How can a small protein cover a surface where leucines and isoleucines lie among lysines, arginines and acidic side chains? It has to shield the greasy groups from water while leaving the charged ones either solvated or paired. That is the problem posed by this largely helical site on the GST C-terminal domain of eukaryotic translation elongation factor 1 epsilon-1, from Cricetulus griseus.

The target sequence: HLVKQASKEHLLGSTAEEKALVQQWLEYRITQVDGHSSKEDTHTLLKDLNSYLEDKVYLAGYNITLADILLYYGLHRFIVDLTVQEKEKYLNVSRWFCHIQHYPDIRQHLSSVVFIKNRLYANS

The starting design, a 63-residue minibinder that meets the site with two helices: SARLRELRVERRLLERALEISDYLIRKGPPGSPIRMADEVAYRIAIRLYRILVREIAEEEAAQ

Modelled complex:
């Protein structure tokens, strides 16, 4: 159904630049996300990703792509374990992750990660 | 044609995406939620690939 809802061109990126970005993110999944597991590496990754996503809804261009899907799956184990304070620290990552997990047929087997903005403790 | 060149670029990109997806699946523990999720991405990519291969064949036949 996702294939029917999004053209194949959107899922791979719409322009030559977007297609290159999608490929770079797929390689990033192997090299940076799945290749590192230390607590320090995870926070460095999230900090960098958070900076990248500051003004973006998707990782490449203006549509969901395979980059968003594969990065969502690879990051799930890290995001599920974040504290409320850490989710707020990486606000752009949290916004992106929350958006992607609500796409039809993407989350399926994975637990839904709860995101709560403006919690009372965060306002103190 | 420009259409064929674009389709062939997309095929190469999708072939790499399938290699990556296959690698990720093999790295995941059998039956785990993460492996099952990566299998979903693989199925999406393989469906796109089948569509693309058919489109290329049709375009080549139209030459």
């Amino acid at each position: 159904h996702l294939v029917k809802q999004a053209s194949k061109e959107h899922l791979l990126g719409s322009t030559a630049e977007e297609k290159a970005l999608v490929q770079q993110w797929l390689e990033y999944r192997i090299t940076q996300v799945d290749g590192h597991s230390s607590k320090e590496d995870t926070h460095t990754l999230l900090k960098d990703l958070n900076s990248y996503l500051e003004d973006k809804v998707y990782l490449a261009g203006y549509n969901i792509t395979l980059a968003d899907i594969l990065l969502y799956y690879g990051l799930h184990r890290f995001i599920v374990d974040l504290t409320v304070q850490e989710k707020e620290k990486y606000l752009n990552v949290s916004r992106w992750f929350c958006h992607i997990q609500h796409y039809p047929d993407i989350r399926q087997h994975l637990s839904s990660v709860v995101f709560i903005k403006n919690r009372l403790y965060a306002n103190s | 044609s420009a259409r064929l060149r674009e389709l062939r670029v997309e095929r190469r990109l999708l072939e790499r995406a399938l290699e990556i997806s296959d690698y990720l699946i093999r790295k995941g523990p059998p039956g785990s939620p993460i492996r099952m999720a990566d299998e979903v991405a693989y199925r999406i990519a393989i469906r796109l690939y089948r569509i693309l291969v058919r489109e290329i064949a049709e375009e080549e036949a139209a030459q």

All structures and binding effects described here are predicted by computation, and none has been measured. Each mutant carries one replacement in the binder and is compared with the baseline, the best design so far.

Q: Binder E6, in helix 1, only grazes target K19. What does the charge reversal E6R do?

A: Predicted affinity is far lower, and the mutant cannot be placed reliably on the target. Repulsion between the arginine and target K19 is a likely cause.

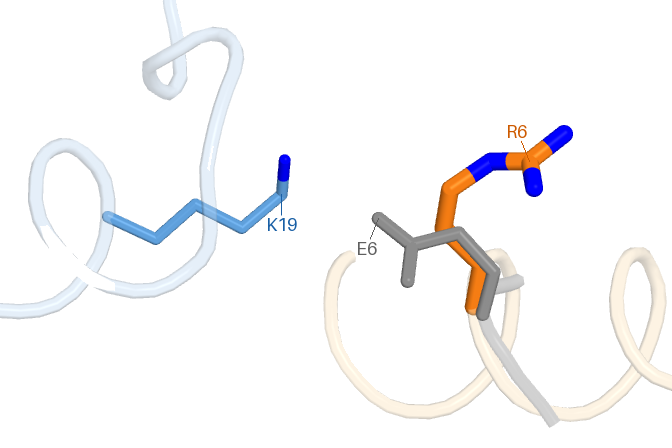
E6R and target K19, with the old side chain in gray, the new one in orange and the target's residue in blue. Here and below, any dashes link polar atoms that lie close in one sampled model; the text follows the consensus of the predictions, so the two can differ.

Q: Binder I20, in helix 1, rests against target L26 and I30. How does I20K fare?

A: The calculation disfavors it. The lysine lies along target L26, E27 and I30 and hydrogen-bonds to Q23, but binder R16 loses its salt bridge to target E27, and binder A41 leaves target Y73. The new bond probably cannot repay the cost of putting a charge on a hydrophobic patch.

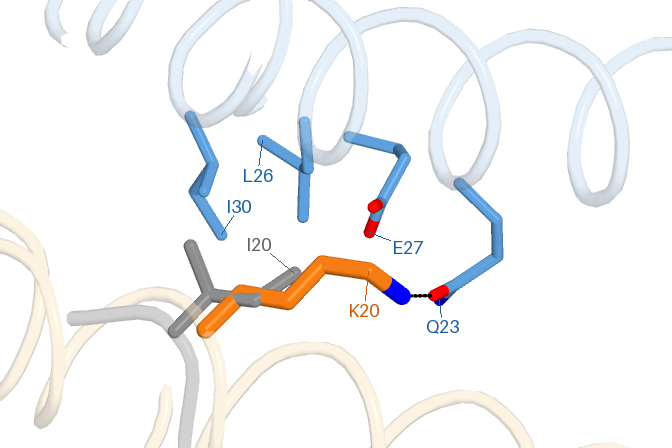
I20K with target Q23, L26, E27 and I30.

Q: In helix 2, binder L48 contacts target K8 and L11. What happens with its isomer, in L48I?

A: Predicted affinity falls sharply. No dependable binding geometry emerges, so the contacts leave this large effect unexplained.

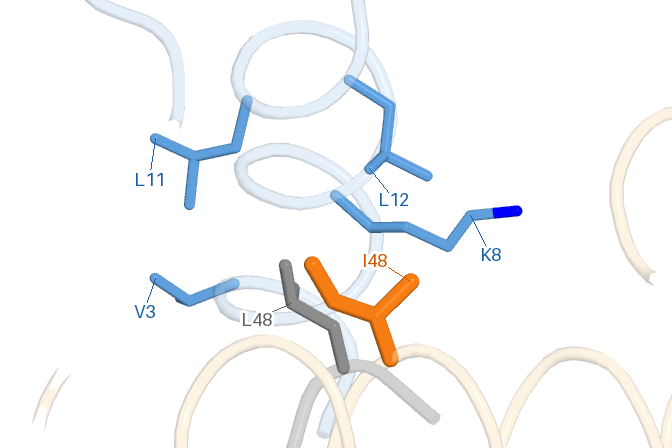
L48I with target V3, K8, L11 and L12.

Q: Back at binder I20, over target L26 and I30, what about I20R?

A: This mutant is strongly disfavored by the calculation and has no trustworthy placement. Both positive side chains do worse than isoleucine, suggesting that the patch prefers a nonpolar partner.

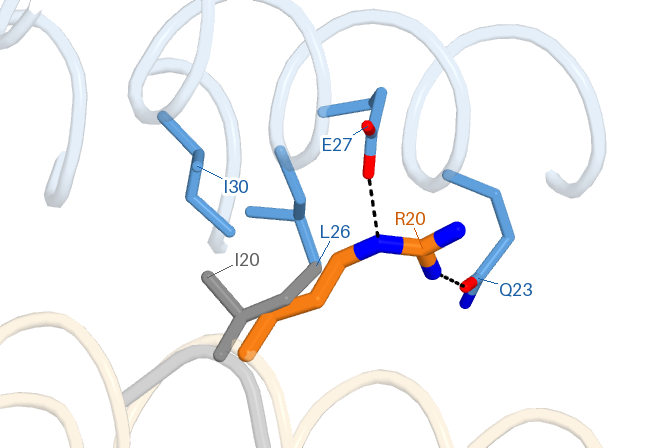
I20R with target Q23, L26, E27 and I30.

Q: Binder D38, in helix 2, forms a salt bridge with target R29. What follows from D38A?

A: Predicted affinity is much lower, and the binder's position becomes uncertain. Alanine presumably leaves the target's arginine without a countercharge.

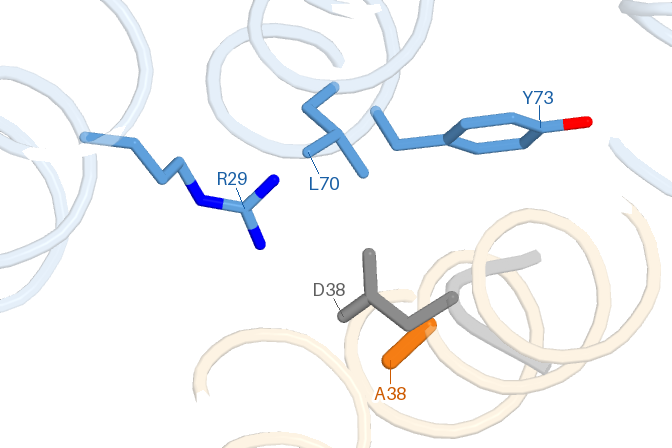
D38A with target R29, L70 and Y73.

Q: Next door, binder A37 nestles against target Y73 and L110. How does A37S compare?

A: The calculation disfavors it heavily and yields no convincing complex. A hydroxyl in this nonpolar spot may give up its water without finding a hydrogen bond in return.

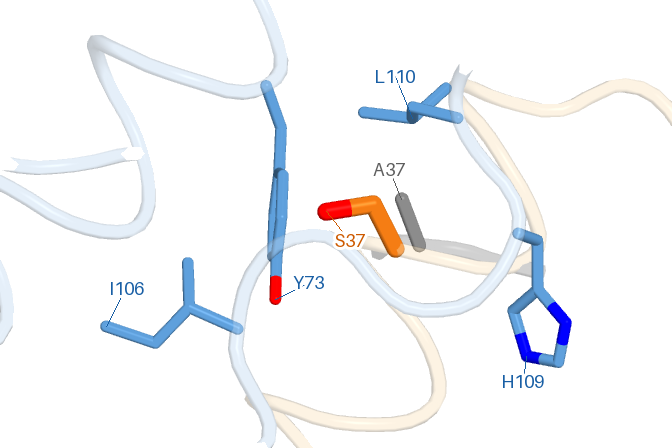
A37S, overlaid on the baseline's pose, with target Y73, I106, H109 and L110.

Q: Binder L24, in helix 1, leans on target R29. What does L24E bring?

A: Predicted affinity is lower. The binder adopts a different pose, in which the glutamate merely brushes target K8. Leucine's contact with the arginine's hydrocarbon stem may be worth more than an opposite charge.

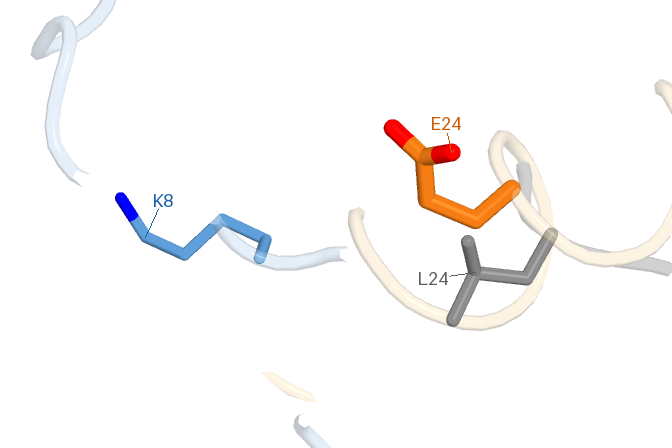
L24E with target K8, the old binder overlaid on the new pose.

Q: Binder L13, in helix 1, sits against target Q23. What is the effect of L13A?

A: Predicted affinity drops a long way, with no reliable bound arrangement. A methyl group is probably too short to cover the surface that leucine reaches.

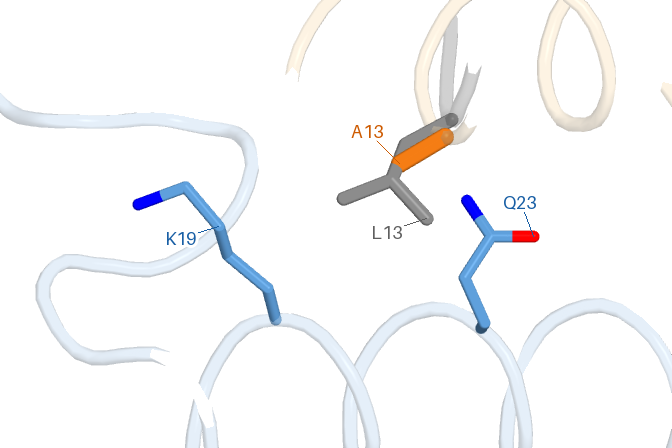
L13A with target K19 and Q23.

Q: A turn further on, binder A17 lightly touches target L26 and L66. How does A17G do?

A: It is strongly disfavored by the calculation, which cannot settle on a pose. Glycine's flexibility may destabilize helix 1, a cost that would apply even where direct contact is slight.

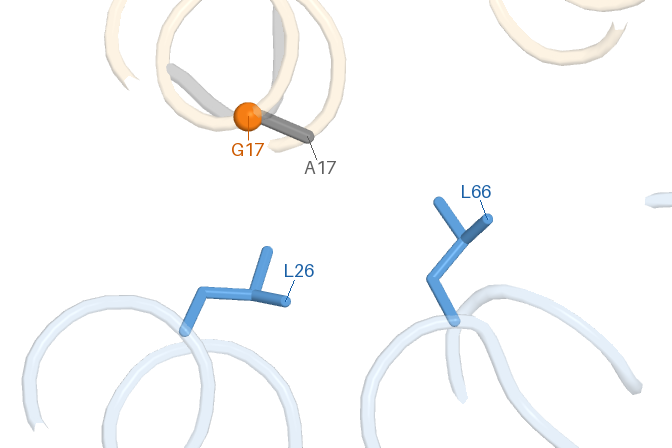
A17G, overlaid on the baseline's pose, with target L26 and L66.

Q: Returning to binder A37, beside target Y73 and L110, what comes of A37F?

A: Predicted affinity is far lower, and no clear docking results. The ring probably does not fit. Taken with serine, this suggests that the position needs to be both small and nonpolar.

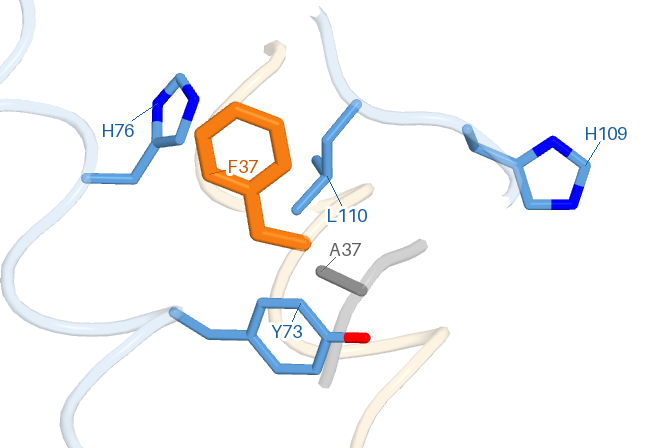
A37F with target Y73, H76, H109 and L110.

Q: Binder S21, in helix 1, has only marginal contact with target L70. What does S21M do?

A: The calculation disfavors the replacement and leaves the pose in doubt. Methionine might crowd the interface, but there are no dependable contacts to confirm that.

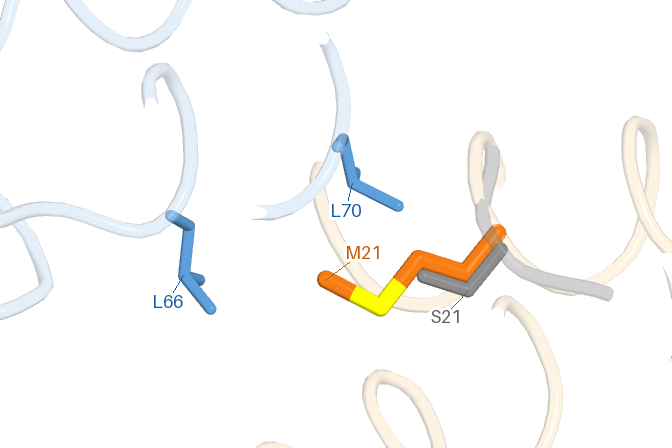
S21M with target L66 and L70.

Q: Binder I44, in helix 2, lies against target L66. How does I44F fare?

A: Predicted affinity is lower. The ring meets target L2 and I69 instead, so it may be too bulky for the space that isoleucine occupies.

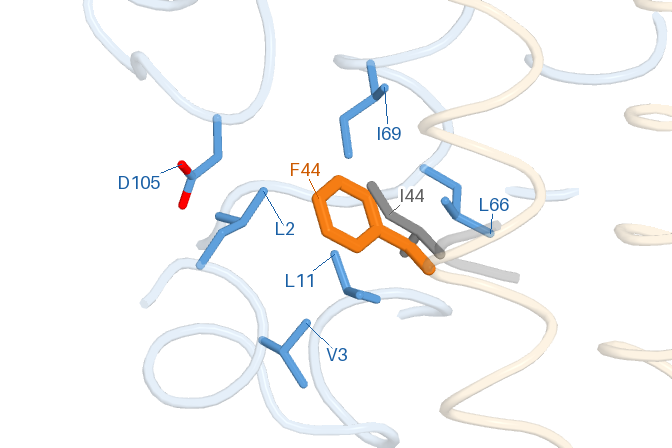
I44F with target L2, V3, L11, L66, I69 and D105.

Q: Binder G28, in the loop between the helices, has no lasting contact with the target. What happens with G28E?

A: Predicted affinity is far higher, and this mutant becomes the baseline. The glutamate has no steady partner in this model either, but binder L13 gains contact with target V22, and binder K27 with target D34. A less flexible loop or attraction toward target R77 could contribute, though the contacts do not establish why the gain is so large.

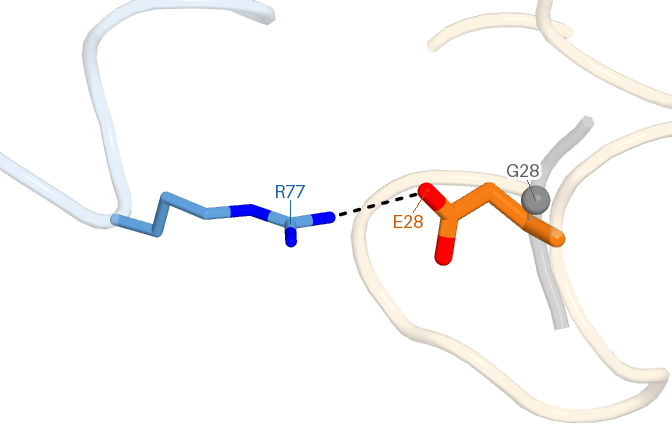
G28E with target R77.

Q: With G28E in place, what does L48V do to the binder, whose leucine meets target K8 and L11?

A: Predicted affinity is about the same, so leucine stays. Valine touches target S7 and L11, and binder I44 also reaches target L11. Helix 1 loses contacts with target L12, K19 and V22, and binder E28 nears the like charge of target D34. These shifts may offset one another, but they do not explain why valine is tolerated when isoleucine, on the earlier baseline, is not.

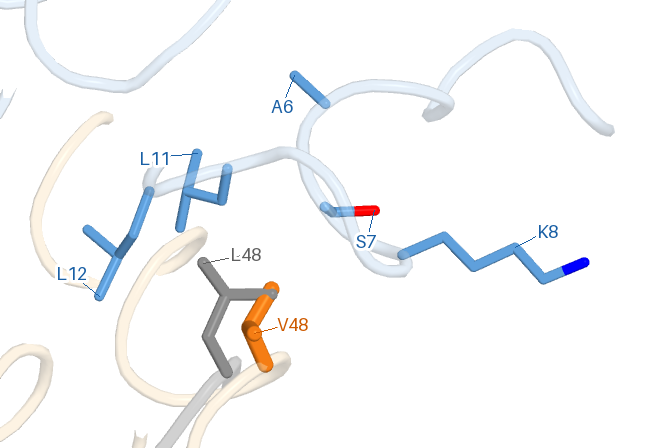
L48V with target A6, S7, K8, L11 and L12.

Q: Binder V40, in helix 2, rests on Q108 in a target loop. How does V40N compare?

A: The calculation favors it, and it joins G28E in the baseline. Asparagine keeps that contact and adds hydrogen bonds to target Y73, Q108 and the backbone of D105. Its amide, both donor and acceptor, likely satisfies polar groups that valine cannot.

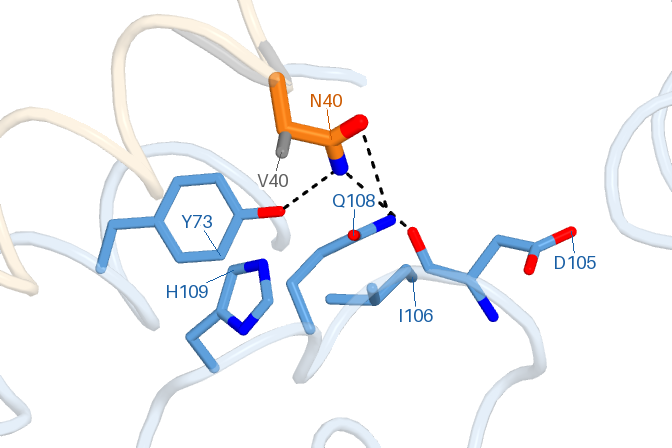
V40N with target Y73, D105, I106, Q108 and H109.

Q: Binder R16, in helix 1, pairs its charge with target E27. What is the result of R16F?

A: Predicted affinity is much lower. The ring lies against target Q23, L26 and E27, but the salt bridge is gone and binder I20 loses target L26. Aromatic packing appears to be a poor substitute for the ion pair.

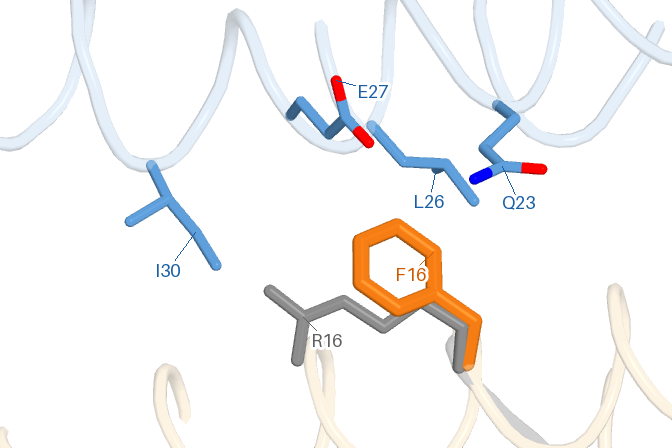
R16F with target Q23, L26, E27 and I30.

Q: Binder Y23, also in helix 1, covers target I30. What about Y23I?

A: The calculation shows no real preference, and tyrosine is kept. Isoleucine still covers target I30, while binder I20 gains contact with target E27 and binder K27 loses a salt bridge to target D34. Nonpolar contact seems to matter more here than the ring or its hydroxyl.

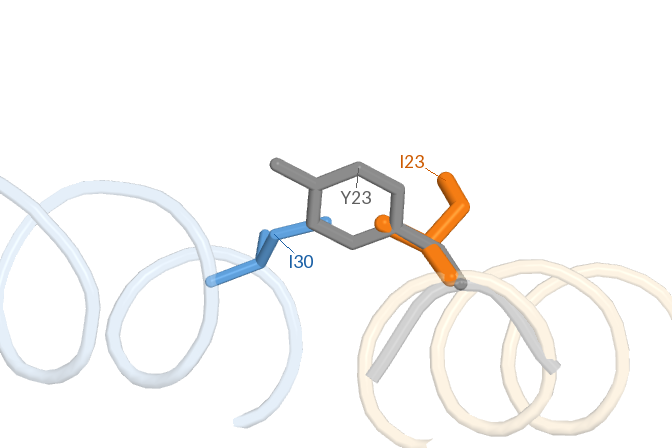
Y23I with target I30.

Q: Binder I34, early in helix 2, only skims target R29, Y73 and L110. What does I34Y do?

A: Predicted affinity is higher, and the replacement is carried forward. Tyrosine presses against target H76, R77 and L110 and hydrogen-bonds to H76 and the backbone of R77. Its longer reach and polar tip apparently outweigh the loss of the salt bridge between binder K27 and target D34.

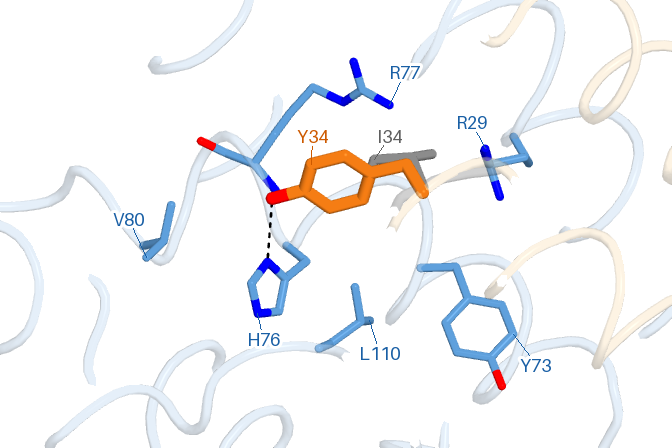
I34Y with target R29, Y73, H76, R77, V80 and L110.

Q: Further along helix 2, binder L52 contacts target K8. How does L52V fare?

A: Predicted affinity is essentially unchanged, so the baseline keeps leucine. Valine still reaches target K8, although binder R47 parts from target V3. Either aliphatic side chain seems adequate here.

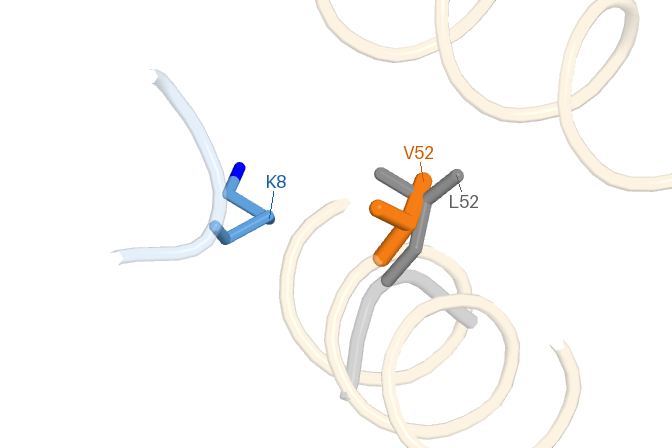
L52V with target K8.

The best design overall combines G28E, V40N and I34Y, and its predicted affinity is far higher than that of the start. Its interface is modelled with confidence, and in this complex binder E28 does form a salt bridge with target R77.

Its sequence: SARLRELRVERRLLERALEISDYLIRKEPPGSPYRMADENAYRIAIRLYRILVREIAEEEAAQ

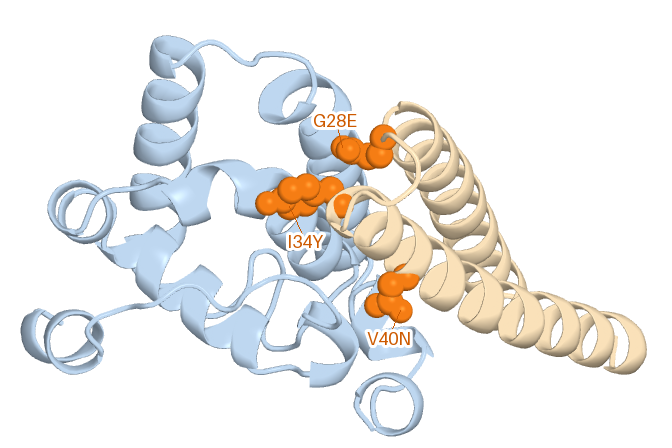
The whole final complex, with the target in pale blue, the binder in pale orange and the side chains that differ from the start as orange spheres.

Against this target, the predictions favor closely fitted nonpolar side chains flanked by matched charges. In binder helix 1, that means L13 near target V22 and Q23, I20 on target L26 and I30, and L24 along target R29, with small A17 and S21 retained. In helix 2, it means a small, nonpolar A37 against target Y73 and L110, and isoleucine over phenylalanine at 44. The preferred charges are binder E6 facing target K19, binder R16 facing target E27 and binder D38 facing target R29.

Around the binder's loop and early helix 2, the calculation favors polar groups: glutamate at 28, tyrosine at 34 to reach target H76 and R77, and asparagine at 40 to bond with target Y73, D105 and Q108. There is some freedom elsewhere, since isoleucine serves at 23 and valine at 48 or 52, although isoleucine at 48 is strongly disfavored in the starting design. The predictions argue against breaking the charge pairs, placing a positive charge at 20 or a negative one at 24, trimming 13 or 17, and adding bulk at 21, 37 or 44.